An aspartate on a helix, flanked by valines and lying near a proline-bearing loop and a short strand, marks the site that a nanobody (VHH) addresses on a bacterial 4Fe-4S ferredoxin. All structures and binding effects described here are model predictions, and experiments might show otherwise.

Target sequence: MSNCLQTPGVVKPVIDRDRCDGKADCVDVCPYNVFELGIMPPEQRTGLGFMTHVRGALNGWKQSFAVRAEACRACGLCVSACPEKAIRLQRD

Starting nanobody: QVQLVESGGGLVRTGGSLRLSCAASGSIPGPHHMKWYRQAPGLQREWIATISYKGKVFYASSVEGRFTGSRENEETVYLYLNNLEPEDTAVYYCEVQSYFPYQSYWGQGTQVTVSS

Folding the sequences together gives this model.
């Protein structure tokens, strides 16, 4: 889906930390550059599933972050492009 | 500093084809992707395609099936515009974006005009 809203910030992405494994697909497709790759801080790692800790240890805890969520225009591309289905769009 | 130059624009008739290129000069730090946008007069800039560092191409639905992106090397990408329609008339821009840290560079644009 590529139907972006005219007004940014009405809808923002929410990223499931148990599903995201730091692939750049959402960074690549977002026309408004909402996402960047980064490293999950250790304090955010508690409470996540066992497999999330395994993947984090293997890939250096790389994740995608919605660092410019206010620029999101609800295009839907990040949702469809994510191979792990880790992203949902949510009204803020 | 990285500079981007788009080229290949021009005037074509409906149904025609063009090949746009975007070439980066200078050293782009690390892995990066290149995106294509277009902007018609009075409209907001529209994303149309991304060529990722590994060469995977993502398309907006408005151009999928008609436009094809490819990467020649780390500094140069192409956008093939096929079956052009008057609605495709716009200035076409490329953007280079590195992944980490995030850095973004823009070109000056190349005009595409599709006559009926």
């Amino acid at each position: 889906m590529s139907n972006c809203l005219q007004t940014p910030g009405v809808v923002k992405p929410v990223i499931d930390r148990d599903r995201c494994d730091g692939k750049a697909d959402c960074v690549d497709v977002c026309p408004y550059n909402v996402f960047e790759l980064g490293i999950m801080p250790p304090e955010q790692r508690t409470g996540l599933g066992f497999m999330t800790h395994v993947r984090g240890a293997l890939n250096g805890w790389k994740q995608s972050f919605a660092v410019r969520a206010e620029a999101c225009r609800a295009c839907g591309l990040c949702v469809s492009a994510c191979p792990e289905k880790a992203i949902r769009l949510q009204r803020d | 500093q990285v500079q981007l130059v788009e080229s290949g624009g021009g005037l074509v008739r409906t149904g025609g084809s063009l090949r746009l290129s975007c070439a980066a000069s200078g050293s782009i730090p690390g892995p990066h992707h290149m995106k294509w946008y277009r902007q018609a007069p009075g409209l907001q800039r529209e994303w149309i395609a991304t060529i990722s560092y590994k060469g995977k191409v993502f398309y907006a639905s408005s151009v999928e099936g008609r436009f094809t992106g490819s990467r020649e090397n780390e500094e140069t990408v192409y956008l093939y515009l096929n079956n052009l329609e008057p609605e495709d008339t716009a200035v076409y821009y490329c953007e280079v974006q590195s992944y980490f840290p995030y850095q973004s560079y823009w070109g000056q644009g190349t005009q595409v005009t599709v006559s009926s």

Residues are numbered sequentially along each chain, not by an antibody scheme. Each mutant is built on and compared with the parent, the best design so far. Edits are always in the nanobody.

At the start, CDR1 H33, CDR2 T50 and CDR3 Y99 hydrogen-bond to that aspartate, target D28. Nanobody K35, E95 and Q97 bond to target N33, while framework Y37 and W47 rest on target P31.

The first mutant is H33R/S52G/F100M. H33 lies against target V27 and D28, CDR2 S52 grazes D28, and CDR3 F100 only brushes target L37 and G38. The combination is expected to enhance affinity and becomes the parent. M100 settles along target L37, G38 and I39, perhaps because a flexible chain follows the strand better than a ring. R33 keeps the packing without the hydrogen bond, G52 still grazes D28, and bonds from nanobody Q44 to target R73 and E95 to target N33 lapse. No edit can be credited individually.

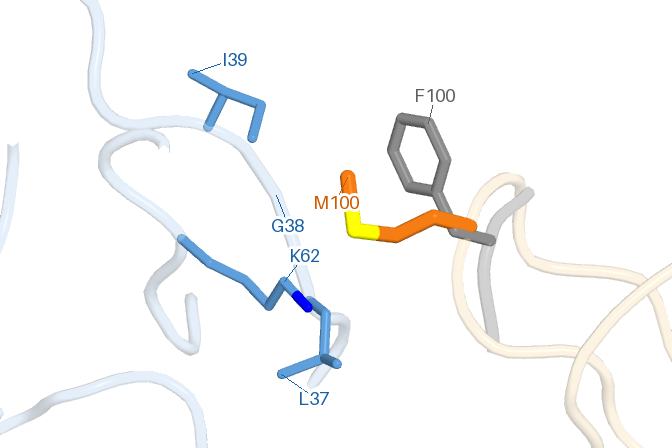
F100M beside target L37, G38, I39 and K62, with the old side chain gray, the new one orange and target residues blue. Each close-up shows one of several predicted models, with close polar atoms joined by dashes; only those that persist from model to model count as bonds in the text.

K56Q/Y99P replaces a CDR2 lysine salt-bridged to target D25 and a tyrosine that covers target A24, V27, D28 and L37. It is expected to reduce affinity sharply, and no reliable binding mode emerges. Glutamine lacks the charge, and proline both removes the ring and constrains the loop, so either could be responsible.

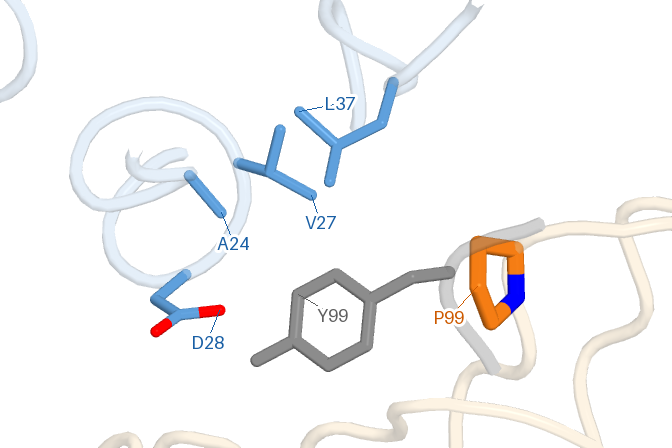
Y99P overlaid on the parent's pose, near target A24, V27, D28 and L37.

In K35L/G52Y, the lysine being replaced bonds to target N33 and the C30 backbone, and the glycine sits at the edge of D28. A large loss of affinity is expected, with the nanobody's placement uncertain. Leucine cannot supply those hydrogen bonds, and tyrosine may crowd the helix.

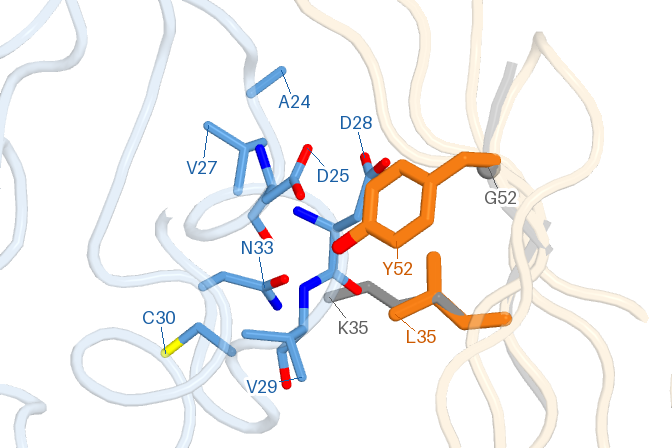
G52Y and K35L overlaid on the parent's pose, near target D28, C30 and N33.

K56N/F58L/Y102E alters the partner of target D25, a CDR2 ring lying on target D25, D28, V29 and A81, and a CDR3 ring on target E36. These edits are expected to reduce affinity greatly and give no dependable complex. Losing a positive charge while adding a negative one probably suits this acidic surface poorly.

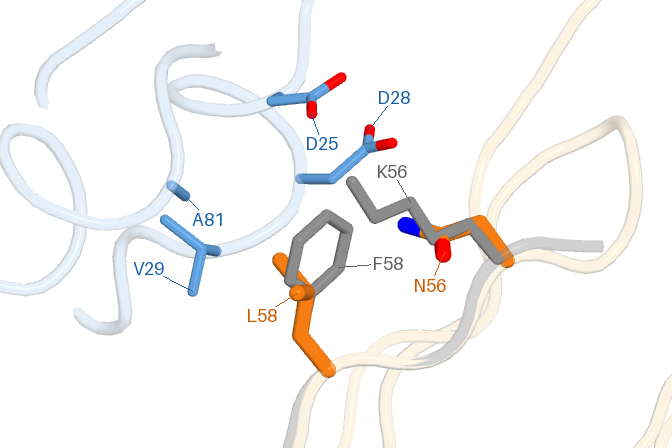
F58L and K56N overlaid on the parent's pose, near target D25, D28, V29 and A81.

Y53R changes a CDR2 tyrosine that makes only glancing contact with target D28. Affinity is expected to fall steeply, and the docking becomes uncertain. So marginal a contact does not explain the result.

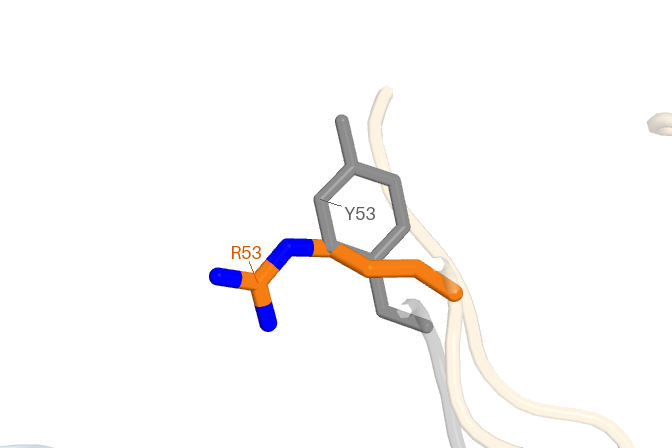
Y53R, with no target residue near enough to be drawn.

E95S/Y99N/Y102T acts on CDR3, where E95 now has no steady partner, Y99 spans the target helix and L37, and Y102 leans on target E36. Affinity is expected to stay about the same, so the parent is retained. S95 remains unengaged, N99 touches only target L37, and T102 packs against and bonds to E36. Nanobody Q97 loses its bond, but K35 gains target V27 and D28, and Y53 reaches target L37. These gains may offset the lost ring contacts.

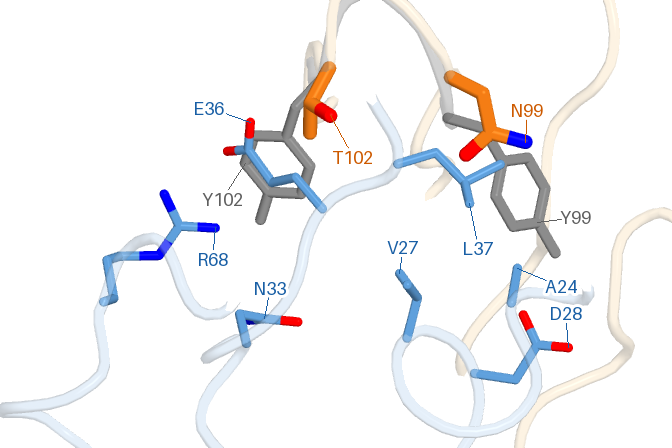
Y99N and Y102T with target A24, V27, D28, E36 and L37.

Q97R/Y99L/Y102N replaces the same two tyrosines and the glutamine bonded to target N33. It is expected to reduce affinity markedly, leaving no trustworthy pose. Since both rings have just proved replaceable, the long arginine is a plausible cause, though it is not tested alone.

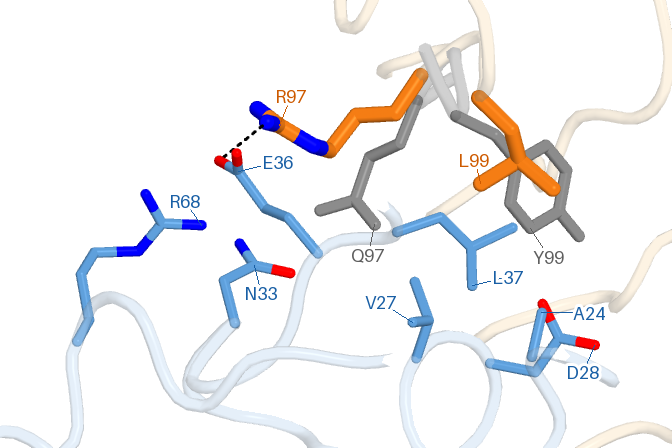
Y99L and Q97R with target D28, N33, E36 and L37.

Q97G removes the side chain that bonds to target N33. This edit is expected to enhance affinity and is carried forward. G97 has no steady contact, but nanobody Y37 gains a hydrogen bond to the backbone of target P31. Extra room or loop flexibility may let the framework seat more closely.

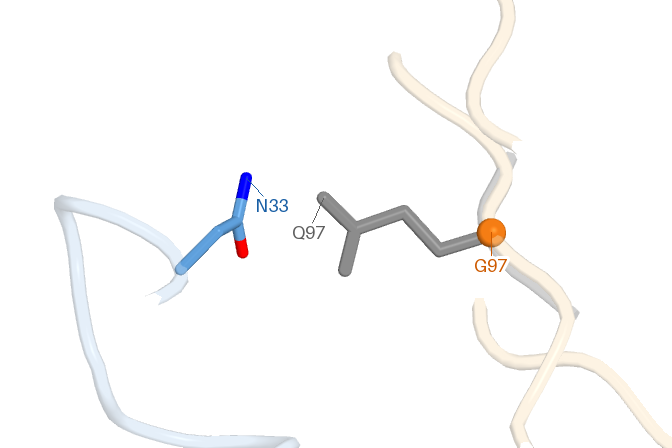
Q97G next to target N33.

In T50E/E95D/Y102N, the original threonine packs on target D28 and bonds to its backbone, E95 skims target N33, and Y102 contacts target E36. Much weaker binding is expected, without a well-defined complex. A carboxylate at position 50 would probably be repelled by D28, although the other edits may contribute.

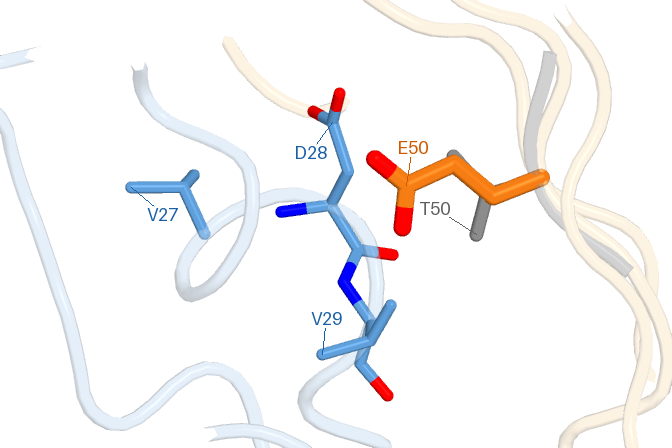
T50E overlaid on the parent's pose, near target V27, D28 and V29.

R33H/G52V/F58Y edits residues around target D28. R33 packs on it and now bonds to target N33, G52 grazes it, and F58 covers it along with D25 and V29. The mutant is expected to reduce affinity substantially. H33 bonds to D28, V52 presses on it, and Y58 bonds to D25 while keeping only V29 as a packing partner. The new hydrogen bonds apparently fail to compensate for the lost charge and altered fit.

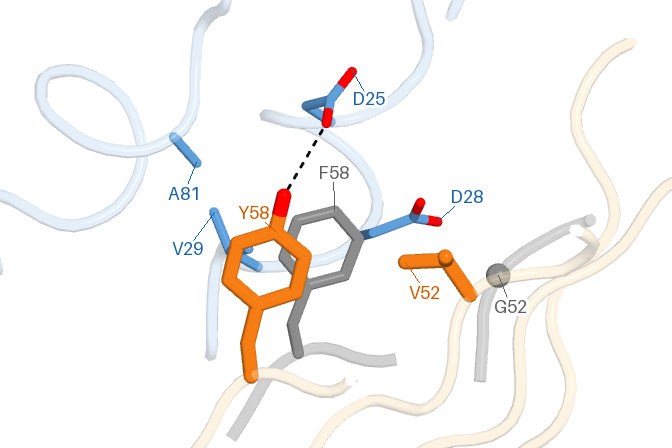
F58Y and G52V with target D25, D28, V29 and A81.

K35Q/Y53N exchanges the tyrosine at the fringe of target D28 and a lysine that now packs on D28 and bonds to target N33 and the V27 and C30 backbones. Expected affinity drops heavily, and no convincing pose is found. As with leucine, the shorter, neutral glutamine may be unable to replace an ammonium group among carbonyl oxygens.

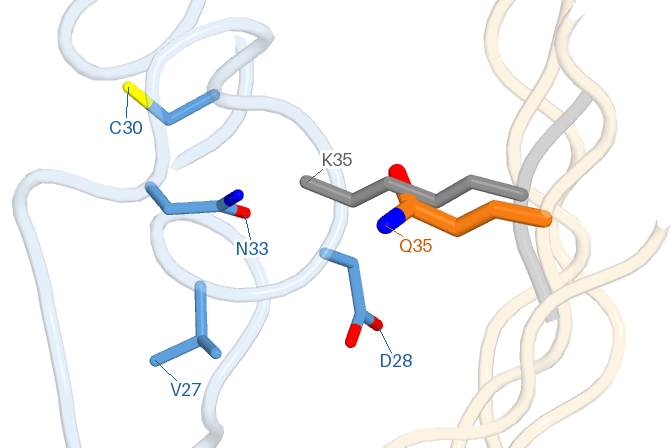
K35Q with target V27, D28, C30 and N33.

G52E adds a side chain where the parent only just meets target D28. This edit alone is expected to reduce affinity severely, with no stable placement. Charge repulsion is plausible, but the earlier tyrosine and valine mutants suggest that bulk matters too.

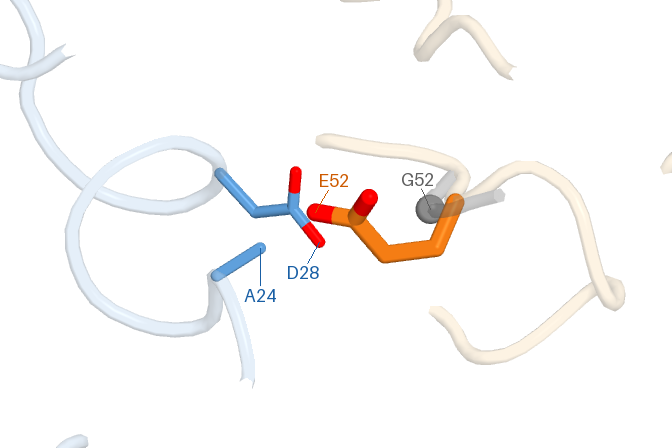
G52E overlaid on the parent's pose, near target A24 and D28.

Y53R/Y102L changes the tyrosines that skim target D28 and rest on target E36, respectively. The pair is expected to enhance affinity and becomes the parent. L102 packs on target N33 and forms a backbone hydrogen bond to E36, while R53 lightly touches target G22, K23, A24 and L37. Nanobody E95 regains its bond to target N33, and Y99 pairs backbone to backbone with target L37. Leucine may let CDR3 lie closer to the strand. However, it is not tested alone, and the contrast with the earlier Y53R mutant could also reflect the intervening Q97G.

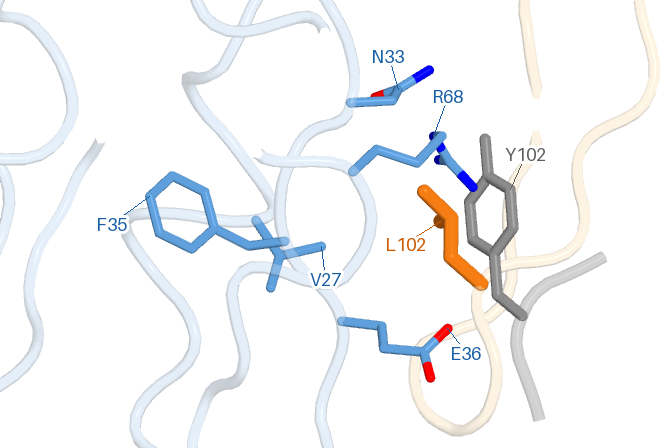
Y102L with target V27, N33, F35, E36 and R68.

G52R/F58L/Y99N replaces the glycine beside target D28 and the two rings that cover the helix from A24 to V29. A large reduction in affinity is expected. R52 forms salt bridges with target D25 and D28, but nanobody K56 loses its own to D25. L58 retains only target V29, and N99 keeps V27 and L37 but releases A24 and D28. Complementary charge seems insufficient when it displaces an existing partner and packing shrinks.

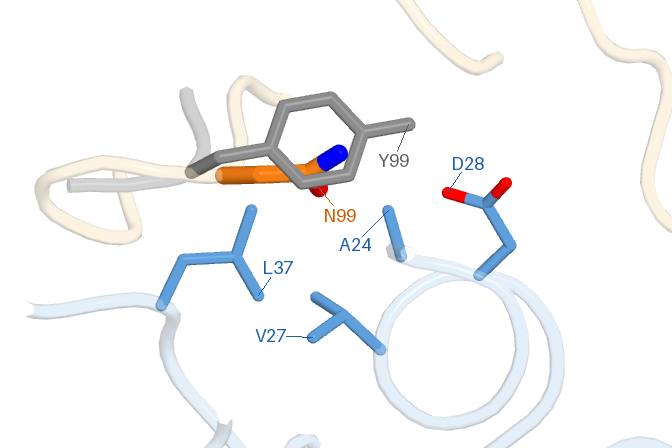
Y99N with target A24, V27, D28 and L37.

M100I swaps the methionine lying along target L37, G38 and I39. It is expected to reduce affinity considerably. I100 reaches only L37, and nanobody R33 stops packing on target D28, though L102 gains packing on E36. The shorter, branched side chain probably cannot follow the strand.

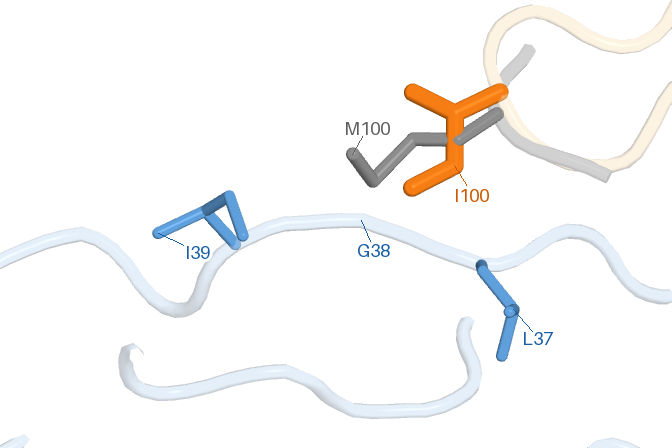
M100I with target L37, G38 and I39.

R53K/Y99N/P101Y alters the arginine near target G22 to A24, the tyrosine bridging helix and strand, and a CDR3 proline that brushes target E36. Far lower affinity is expected, and the pose is unresolved. Proline may hold the loop in shape, but the edits cannot be separated.

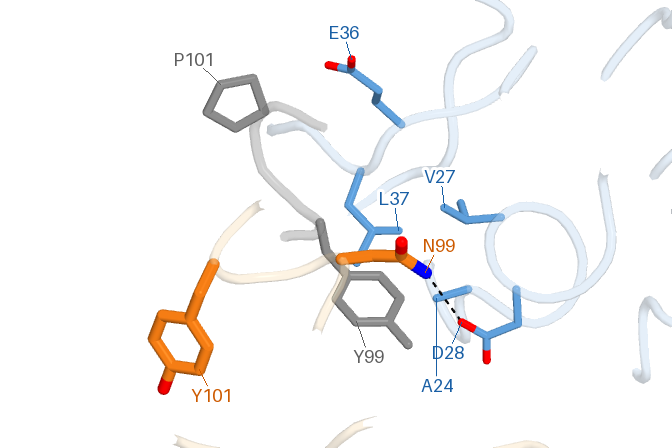
Y99N and P101Y with target A24, V27, D28, E36 and L37.

The best design is therefore H33R/S52G/Y53R/Q97G/F100M/Y102L. It has a confidently modelled interface and is expected to bind much more strongly than the starting nanobody.

Final nanobody: QVQLVESGGGLVRTGGSLRLSCAASGSIPGPHRMKWYRQAPGLQREWIATIGRKGKVFYASSVEGRFTGSRENEETVYLYLNNLEPEDTAVYYCEVGSYMPLQSYWGQGTQVTVSS

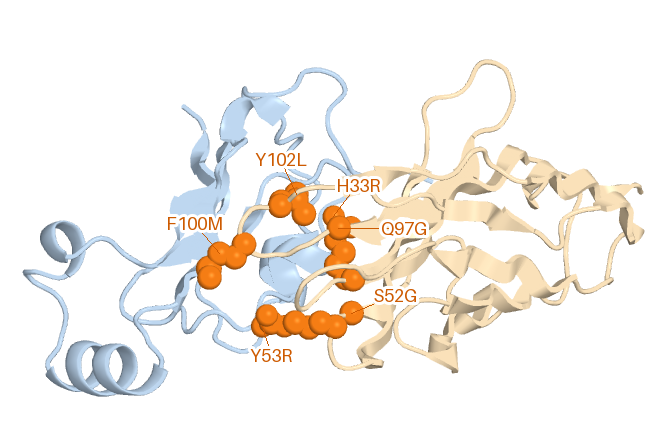
The final complex, with the target pale blue, the nanobody pale orange and side chains that differ from the start as orange spheres.

The predictions favor a binder that meets target D25, D28 and N33 with positive or polar groups: R33, K35, T50 and K56, with E95 also bonding to N33. Aromatic F58 and Y99 cover the helix, although Y99 is replaceable in one context. Framework Y37 and W47 cover target P31, and Q44 bonds to target R73. Along the strand, the predictions favor long, unbranched M100 and backbone hydrogen bonds from Y99 and L102, with glycine at position 97. They disfavor branching at position 100 and acidic side chains facing target D28. On evidence mostly from combined edits, they also disfavor bulk at position 52 and loss of either K35 or K56.